# Minibinder design against a Sphingobacteriaceae DUF2383 domain-containing protein

The target was a DUF2383 domain-containing protein from Sphingobacteriaceae.

Target sequence: METSYQENYKKQLQRLESAVVKSQKKYIKASEQIESEEFRNLFHKYSDQRTTIINELNEAIRHLGGVSENRTEPEPGIHTSPGTKADIKKDQTVLETLRGSEQETLDVYDEVLQGSILEDFNLKTLLMSHRLTINEAYTDLDKRYFDLFKLSQPY

Starting binder sequence: MPPLVQRALARAIRLAGKQYGIPSRTTRSLLDRAERPDPGDDEAHSRIFDELMRVVAERKRAR

Modelled complex:
């Protein structure tokens, strides 16, 4: 029988899983829209990292006697204008959306890590490892967005 | 949960080391201790994690 605190931890982990599933799907969709082979490979790499995080969240939820919540509810991705010829601007829009998505995911992790789950060393360690993984991607996307932004600016 | 936490701790050490420029001697020491905790030390991973977070905080302030 679940206790009150176990139900709360499970709820928080399911909230994180939902955010990471959303992020994973956005990386997959972005890899289908991007023209750069380098960015396509990068987005597949980041999608794979999200799969690992989702599996670890599921493992933690199972230890609390729960099940995964809805992981398959995608939100629509960025709509790029068909027929544009500005490859840099299309790639900027994709990077901007992914950067924003990763910031949203980081915000959810920060909210959860400020709560009662902080008292559980095992979960704190797990979630901080996820946050570090996601922050690496956020920082990389931010840098790549800024690099493309410079190319799109007049001198 | 112990195998999951051990993997998570090792990953956190490597990622924090890279992201915050922690000297490789420090990250190797933390990894070695995480992989081979002192026998009978039930709080080893917690202390290693806390030490990692303290080092991260110091690197953040060094800007």
């Amino acid at each position: 029988m679940e206790t009150s605190y176990q139900e709360n931890y499970k709820k928080q982990l399911q909230r994180l899983e939902s955010a990471v599933v959303k992020s994973q799907k956005k990386y997959i969709k972005a890899s289908e829209q991007i023209e750069s082979e380098e960015f396509r490979n990068l987005f597949h790499k980041y999608s794979d990292q999200r799969t690992t995080i989702i599996n670890e969240l599921n493992e933690a939820i199972r230890h609390l006697g729960g099940v995964s919540e809805n992981r398959t509810e995608p939100e629509p991705g960025i709509h790029t204008s068909p027929g544009t010829k500005a490859d840099i601007k299309k790639d900027q829009t994709v990077l901007e959306t992914l950067r924003g998505s990763e910031q949203e995911t980081l915000d959810v992790y920060d909210e959860v890590l400020q709560g009662s789950i902080l008292e559980d060393f095992n979960l704190k360690t797990l979630l901080m490892s996820h946050r570090l993984t996601i922050n690496e991607a956020y920082t990389d996307l931010d840098k790549r967005y800024f690099d493309l932004f410079k190319l799109s600016q007049p001198y | 949960m112990p195998p999951l936490v051990q993997r998570a701790l090792a990953r956190a050490i490597r990622l924090a080391g890279k992201q915050y420029g922690i000297p490789s001697r420090t990250t190797r020491s933390l990894l070695d201790r995480a992989e081979r905790p002192d026998p009978g030390d039930d709080e080893a991973h917690s202390r290693i994690f806390d030490e990692l977070m303290r080092v991260v905080a110091e690197r953040k302030r060094a800007r």

All structures and binding effects described here were predicted by computation, and none was measured in a laboratory.

Round 1. For V5S, in the binder's first helix, the model expected binding to hold. Valine had packed against the target's F121, N122 and T125, whereas the smaller, polar serine reached only N122. The binder's M1 and A16 also lost contacts, which suggested that the interface had some packing to spare. The starting design remained the parent sequence.

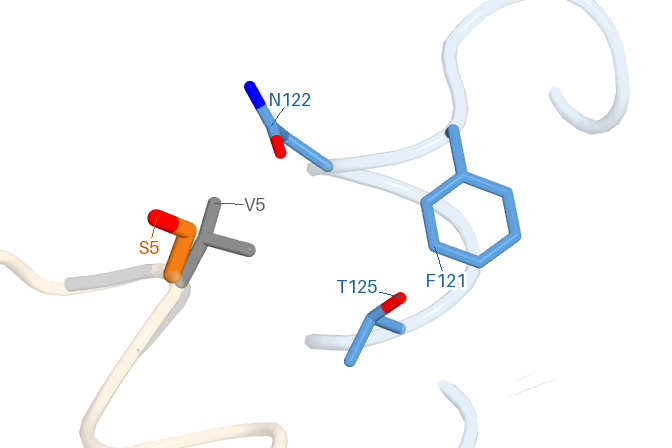
V5S beside target F121, N122 and T125, with the old side chain in gray, the new one in orange and target residues in blue. In every panel, a dashed line is a polar contact in that particular model; some don't hold up in repeat predictions, and the text doesn't count them.

Round 2. With L4I swapped into helix 1, the binder was predicted to bind just like the parent sequence. Isoleucine, as large and hydrophobic as leucine, lay against the same target residues, E56, E59 and L126. The salt bridge from binder R7 to target E59 disappeared at no evident cost. The substitution was not kept.

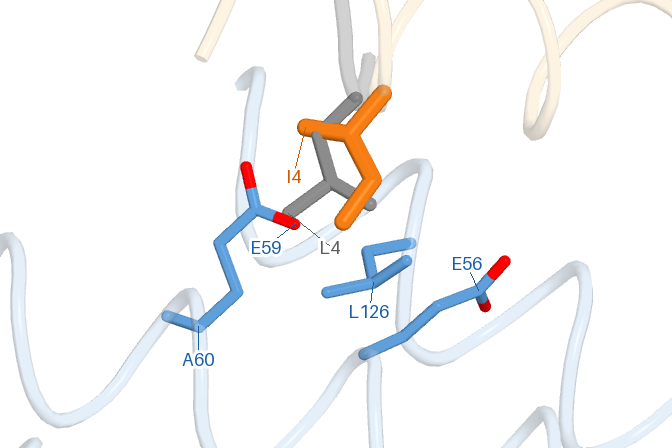
L4I with target E56, E59, A60 and L126.

Round 3. Following L4N, computed affinity was maintained. The polar asparagine made no lasting contact where leucine had touched target E56, E59 and L126, and the binder's M1 and V5 lost some packing too. Leucine's contacts near the start of the helix therefore seemed to contribute little. The parent sequence was unchanged.

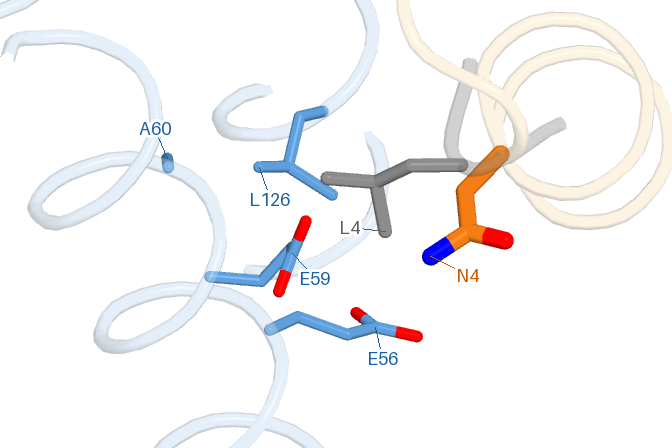
L4N with target E56, E59, A60 and L126.

Round 4. V5I, A12F and T27V together gave a predicted fit that was likely worse than that of the parent sequence. In helix 1, I5 retained target N122 but lost F121 and T125, while F12 extended alanine's contact with S129 to M128 and L132. Position 27, in helix 2, made no steady target contact before or after. Binder A16 also came away from target L132, and binder Q19 from target E136. The bulky ring may have disturbed its neighbors, but no substitution could be singled out, and all three were dropped.

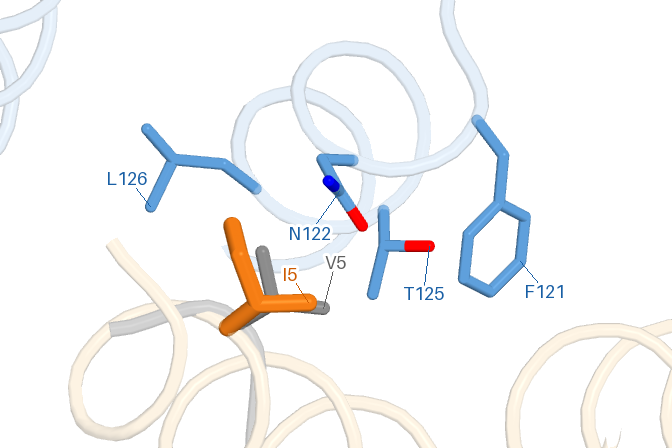
V5I with target F121, N122, T125 and L126.

Round 5. The L4I, L9F and F49L variant's modelled grip on the target was looser than before. I4 kept leucine's contacts, and F9 still lay on target T125. In helix 3, L49 held target F121, K124 and T125 but lost M128, and binder K60 came near target R131, a pairing of like charges. Since L4I had been neutral alone, suspicion fell on the larger side chain at 9, the lost ring at 49, or both. None was carried forward.

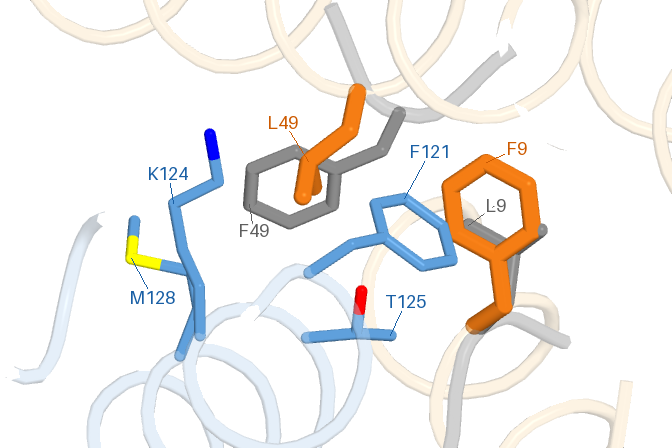
F49L and L9F with target F121, K124, T125 and M128.

Round 6. For V5I, R7K and R11K, all in helix 1, the model expected no change in binding. I5 touched target N122 and T125 but not F121, and K7 lost arginine's salt bridge to E59. R11 had formed a salt bridge with target E56 and a hydrogen bond with S129, whereas lysine only grazed these residues and T133. Both lysines preserved the positive charge facing this acidic patch, which may have been enough. The parent sequence stayed.

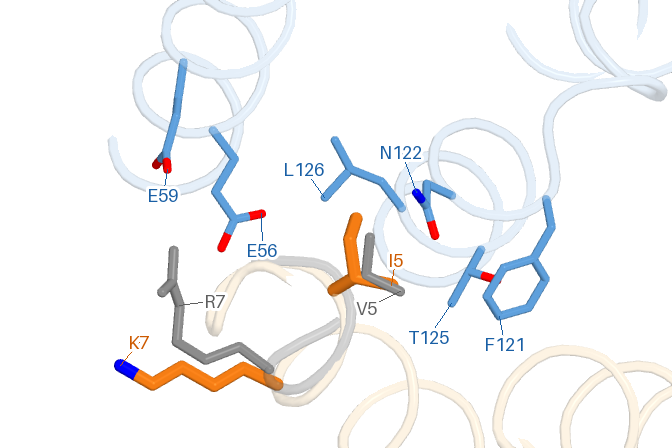
V5I and R7K with target E56, E59, F121, N122, T125 and L126.

Round 7. Putting S46R into helix 3 produced a stronger binder in the prediction. Serine and arginine both rested against target F121, and binder R7 lost its salt bridge, so no new partner explained the gain. Arginine's long, positively charged side chain can cover more of an aromatic ring, which was one plausible reason. This variant became the parent sequence.

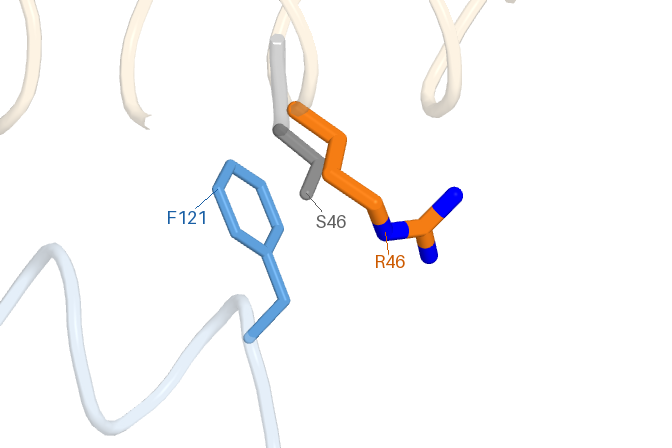
S46R with target F121.

Round 8. After A12L, in the middle of helix 1, predicted affinity stayed level with that of the new parent sequence. Leucine added target M128 and L132 to alanine's contact with S129. The R7 salt bridge returned, while binder V5 lost target T125. There was apparently room for a larger hydrophobic residue here but no net reward, and A12 was retained.

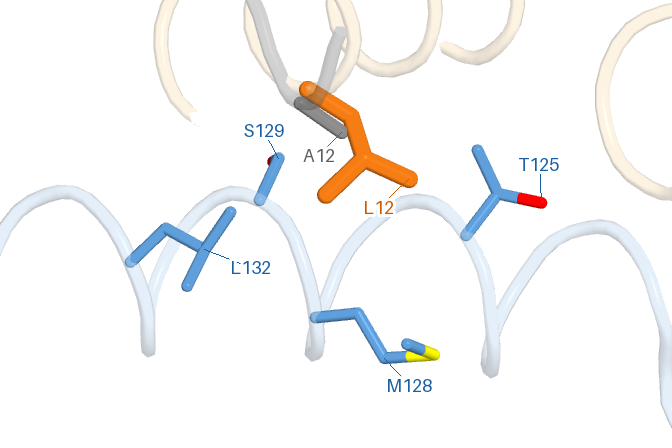
A12L with target T125, M128, S129 and L132.

Round 9. With F49T, the computed interface was likely poorer than that of the parent sequence. Phenylalanine had spanned target F121, K124, T125 and M128 from helix 3, but the short, polar threonine reached only F121. Binder H45 gained a hydrogen bond to target T125, and binder M1 lost two of its partners. Together with round 5, this suggested that the patch preferred a broad hydrophobic side chain. F49 stayed.

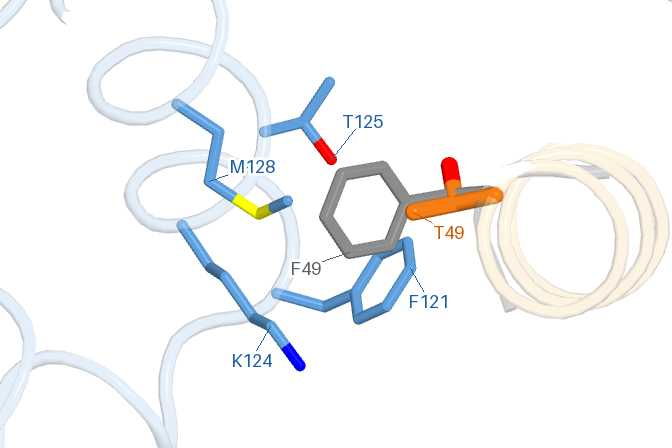
F49T with target F121, K124, T125 and M128.

Round 10. The R46K variant's predicted hold on the target was neither tighter nor looser than before. Lysine lay against target F121 as arginine had. The advantage over serine thus seemed to come from length or positive charge, which the two share, rather than from arginine's guanidinium group. The parent sequence kept R46.

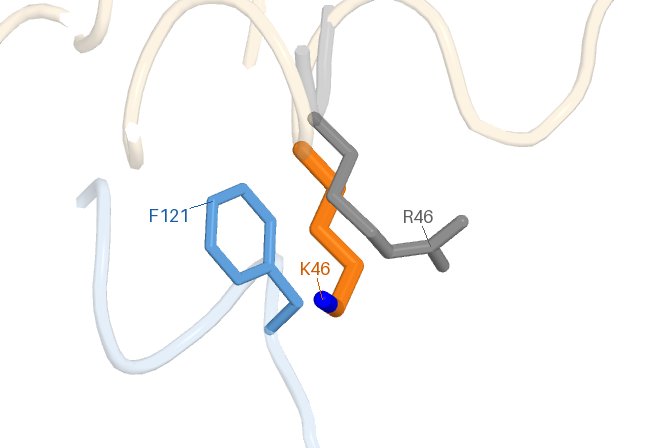
R46K with target F121.

Round 11. For A16Y, in helix 1, the model expected binding to stay about the same. Tyrosine reached target M128 as well as alanine's partner, L132, and binder M1 and R7 gained polar contacts. However, binder Q19 lost its hydrogen bonds to target N135 and the L132 backbone, and binder A12 left target S129. The gains and losses may have cancelled, and the substitution was set aside.

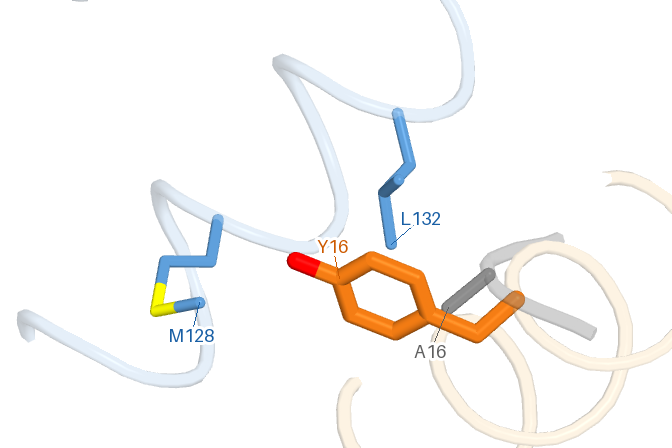
A16Y with target M128 and L132.

Round 12. Swapping in R11W left a binder that was predicted to be weaker. Arginine's salt bridge to target E56 and hydrogen bond to S129 gave way to a hydrogen bond from tryptophan to T133. Lysine had been tolerated in round 6 with only glancing contacts, so the likelier causes were the lost positive charge or the bulk of a rigid ring. R11 was retained.

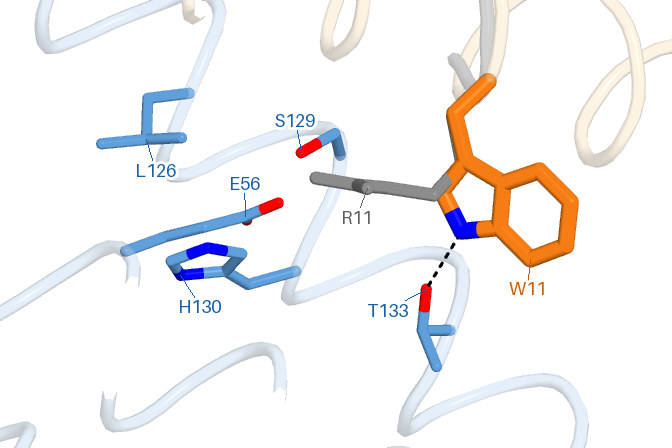
R11W with target E56, L126, S129, H130 and T133.

Round 13. Following V5N, R11Y and Q19Y, all in helix 1, computed affinity decreased sharply. The model could not place this variant on the target with confidence, so its contacts were unknown. The substitutions removed the valine that lay on target N122 and T125, the arginine paired with E56 and S129, and the glutamine that met L132, N135 and E136. Another aromatic at 11 was a reasonable suspect after round 12, but its share could not be separated. All three were discarded.

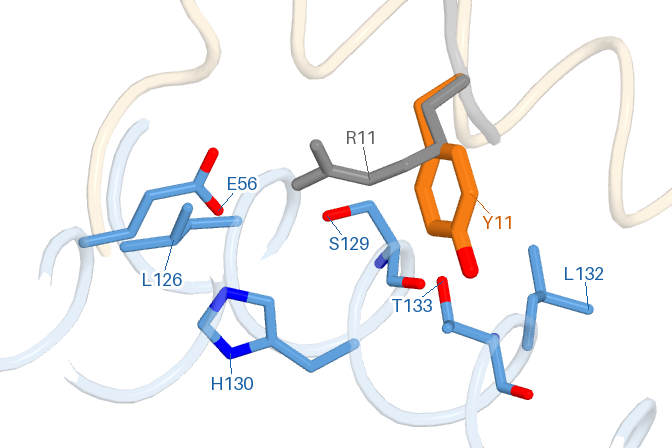
R11Y, laid onto the earlier design's pose, with target E56, L126, S129, H130, L132 and T133.

Round 14. With P37S, the predicted interface was likely better than that of the parent sequence. This binder position lay in the loop between helices 2 and 3, and neither residue made steady contact with the target, so contacts did not explain the result. Removing proline's backbone constraint may have let the helices settle more favorably. The variant became the parent sequence.

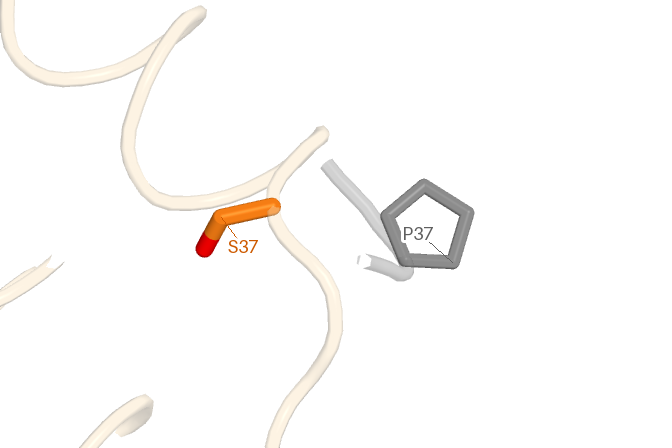
P37S, with the old binder laid onto the new pose and no target residue near enough to be drawn.

Round 15. The K18R, A34V and D42E variant's modelled grip was tighter than before. In helix 1, R18 preserved lysine's salt bridge to target E136, while position 34, in helix 2, stayed out of contact. In helix 3, aspartate had only brushed target N122, whereas the longer E42 packed against F121. Binder H45 also settled on that ring, although binder F49 lost target M128. Fuller coverage of F121 was a plausible explanation, but no substitution was tested alone. All three entered the parent sequence.

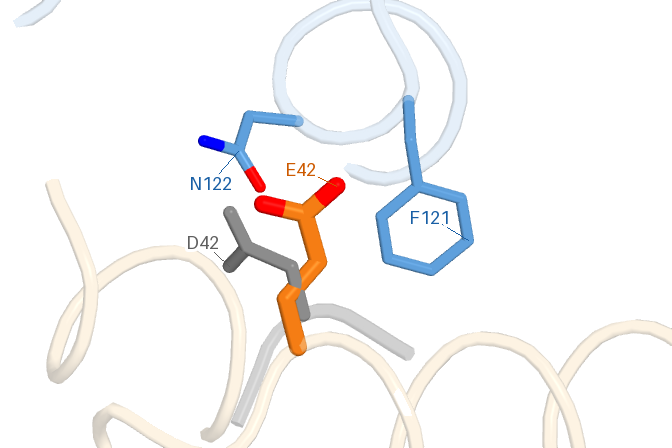
D42E with target F121 and N122.

Round 16. For L15P, the model expected binding to fall steeply. Leucine had packed against target L132 and T133, while proline only skimmed E136. Despite a few new contacts elsewhere, binder R11 lost its hydrogen bond to target S129, and binder E42 and H45 left target F121. Proline lacks the backbone hydrogen that a helix needs, so it probably distorted helix 1 as well as removing hydrophobic packing. L15 was kept.

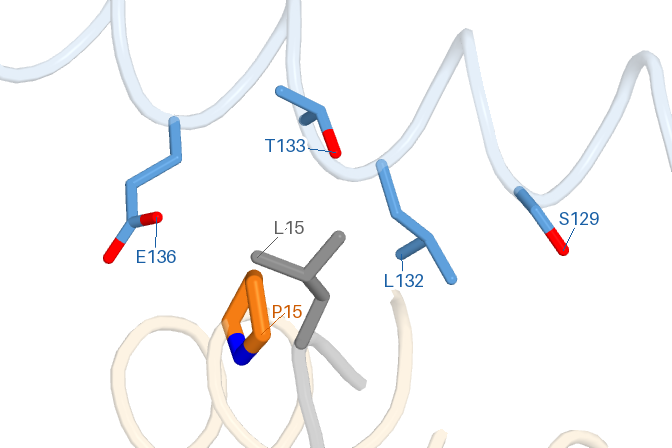
L15P with target S129, L132, T133 and E136.

Round 17. With L15F swapped in, the binder came out far weaker in the prediction. Phenylalanine kept target L132 and T133 and added E136, and binder F49 regained target M128, so the contacts alone did not account for the drop. Taken with round 16, the result suggested a site sensitive to shape, where leucine fitted and a wide, flat ring did not. The parent sequence was unchanged.

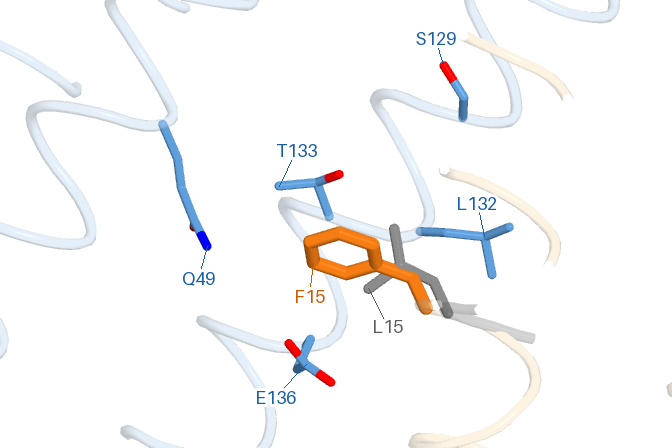
L15F with target Q49, S129, L132, T133 and E136.

The best design was the round 15 variant, which carried K18R, A34V, P37S, D42E and S46R. It was predicted to bind far better than the starting design, with a confidently modelled interface.

Final binder sequence: MPPLVQRALARAIRLAGRQYGIPSRTTRSLLDRVERSDPGDEEAHRRIFDELMRVVAERKRAR

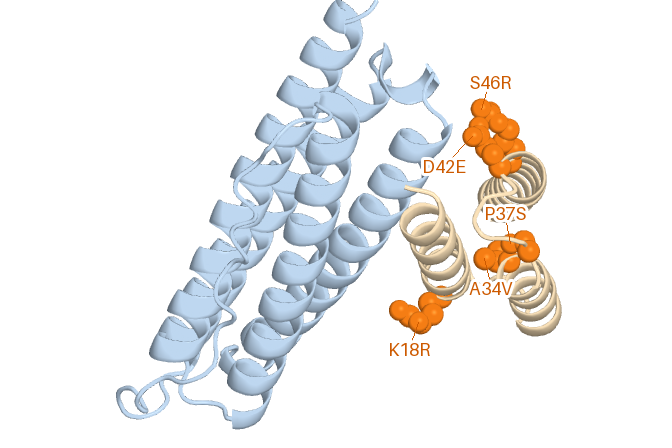
The final complex, with the target in pale blue, the binder in pale orange and the side chains that differ from the start as orange spheres.

Overall, the predictions favored a binder whose first helix lay along the target's helical surface from N122 to E136, with small A8 and A12 facing T125, L126 and S129. They favored leucine at binder position 15 against target L132 and T133, and a positive side chain at 11 near target E56. The far end was held by a basic residue at 18, paired with target E136, and by Q19, hydrogen-bonded to target L132 and N135. Binder positions 4, 5 and 7 were more forgiving.

On helix 3, the predictions favored surrounding target F121, with phenylalanine at binder position 49, arginine or lysine at 46, and E42 and H45 alongside. Serine was preferred to proline at loop position 37. The changes to avoid were proline or phenylalanine at 15, tryptophan and possibly other aromatics at 11, and a small polar residue at 49. Enlarging binder positions 12 or 16 to reach target M128 added contacts but brought no predicted gain.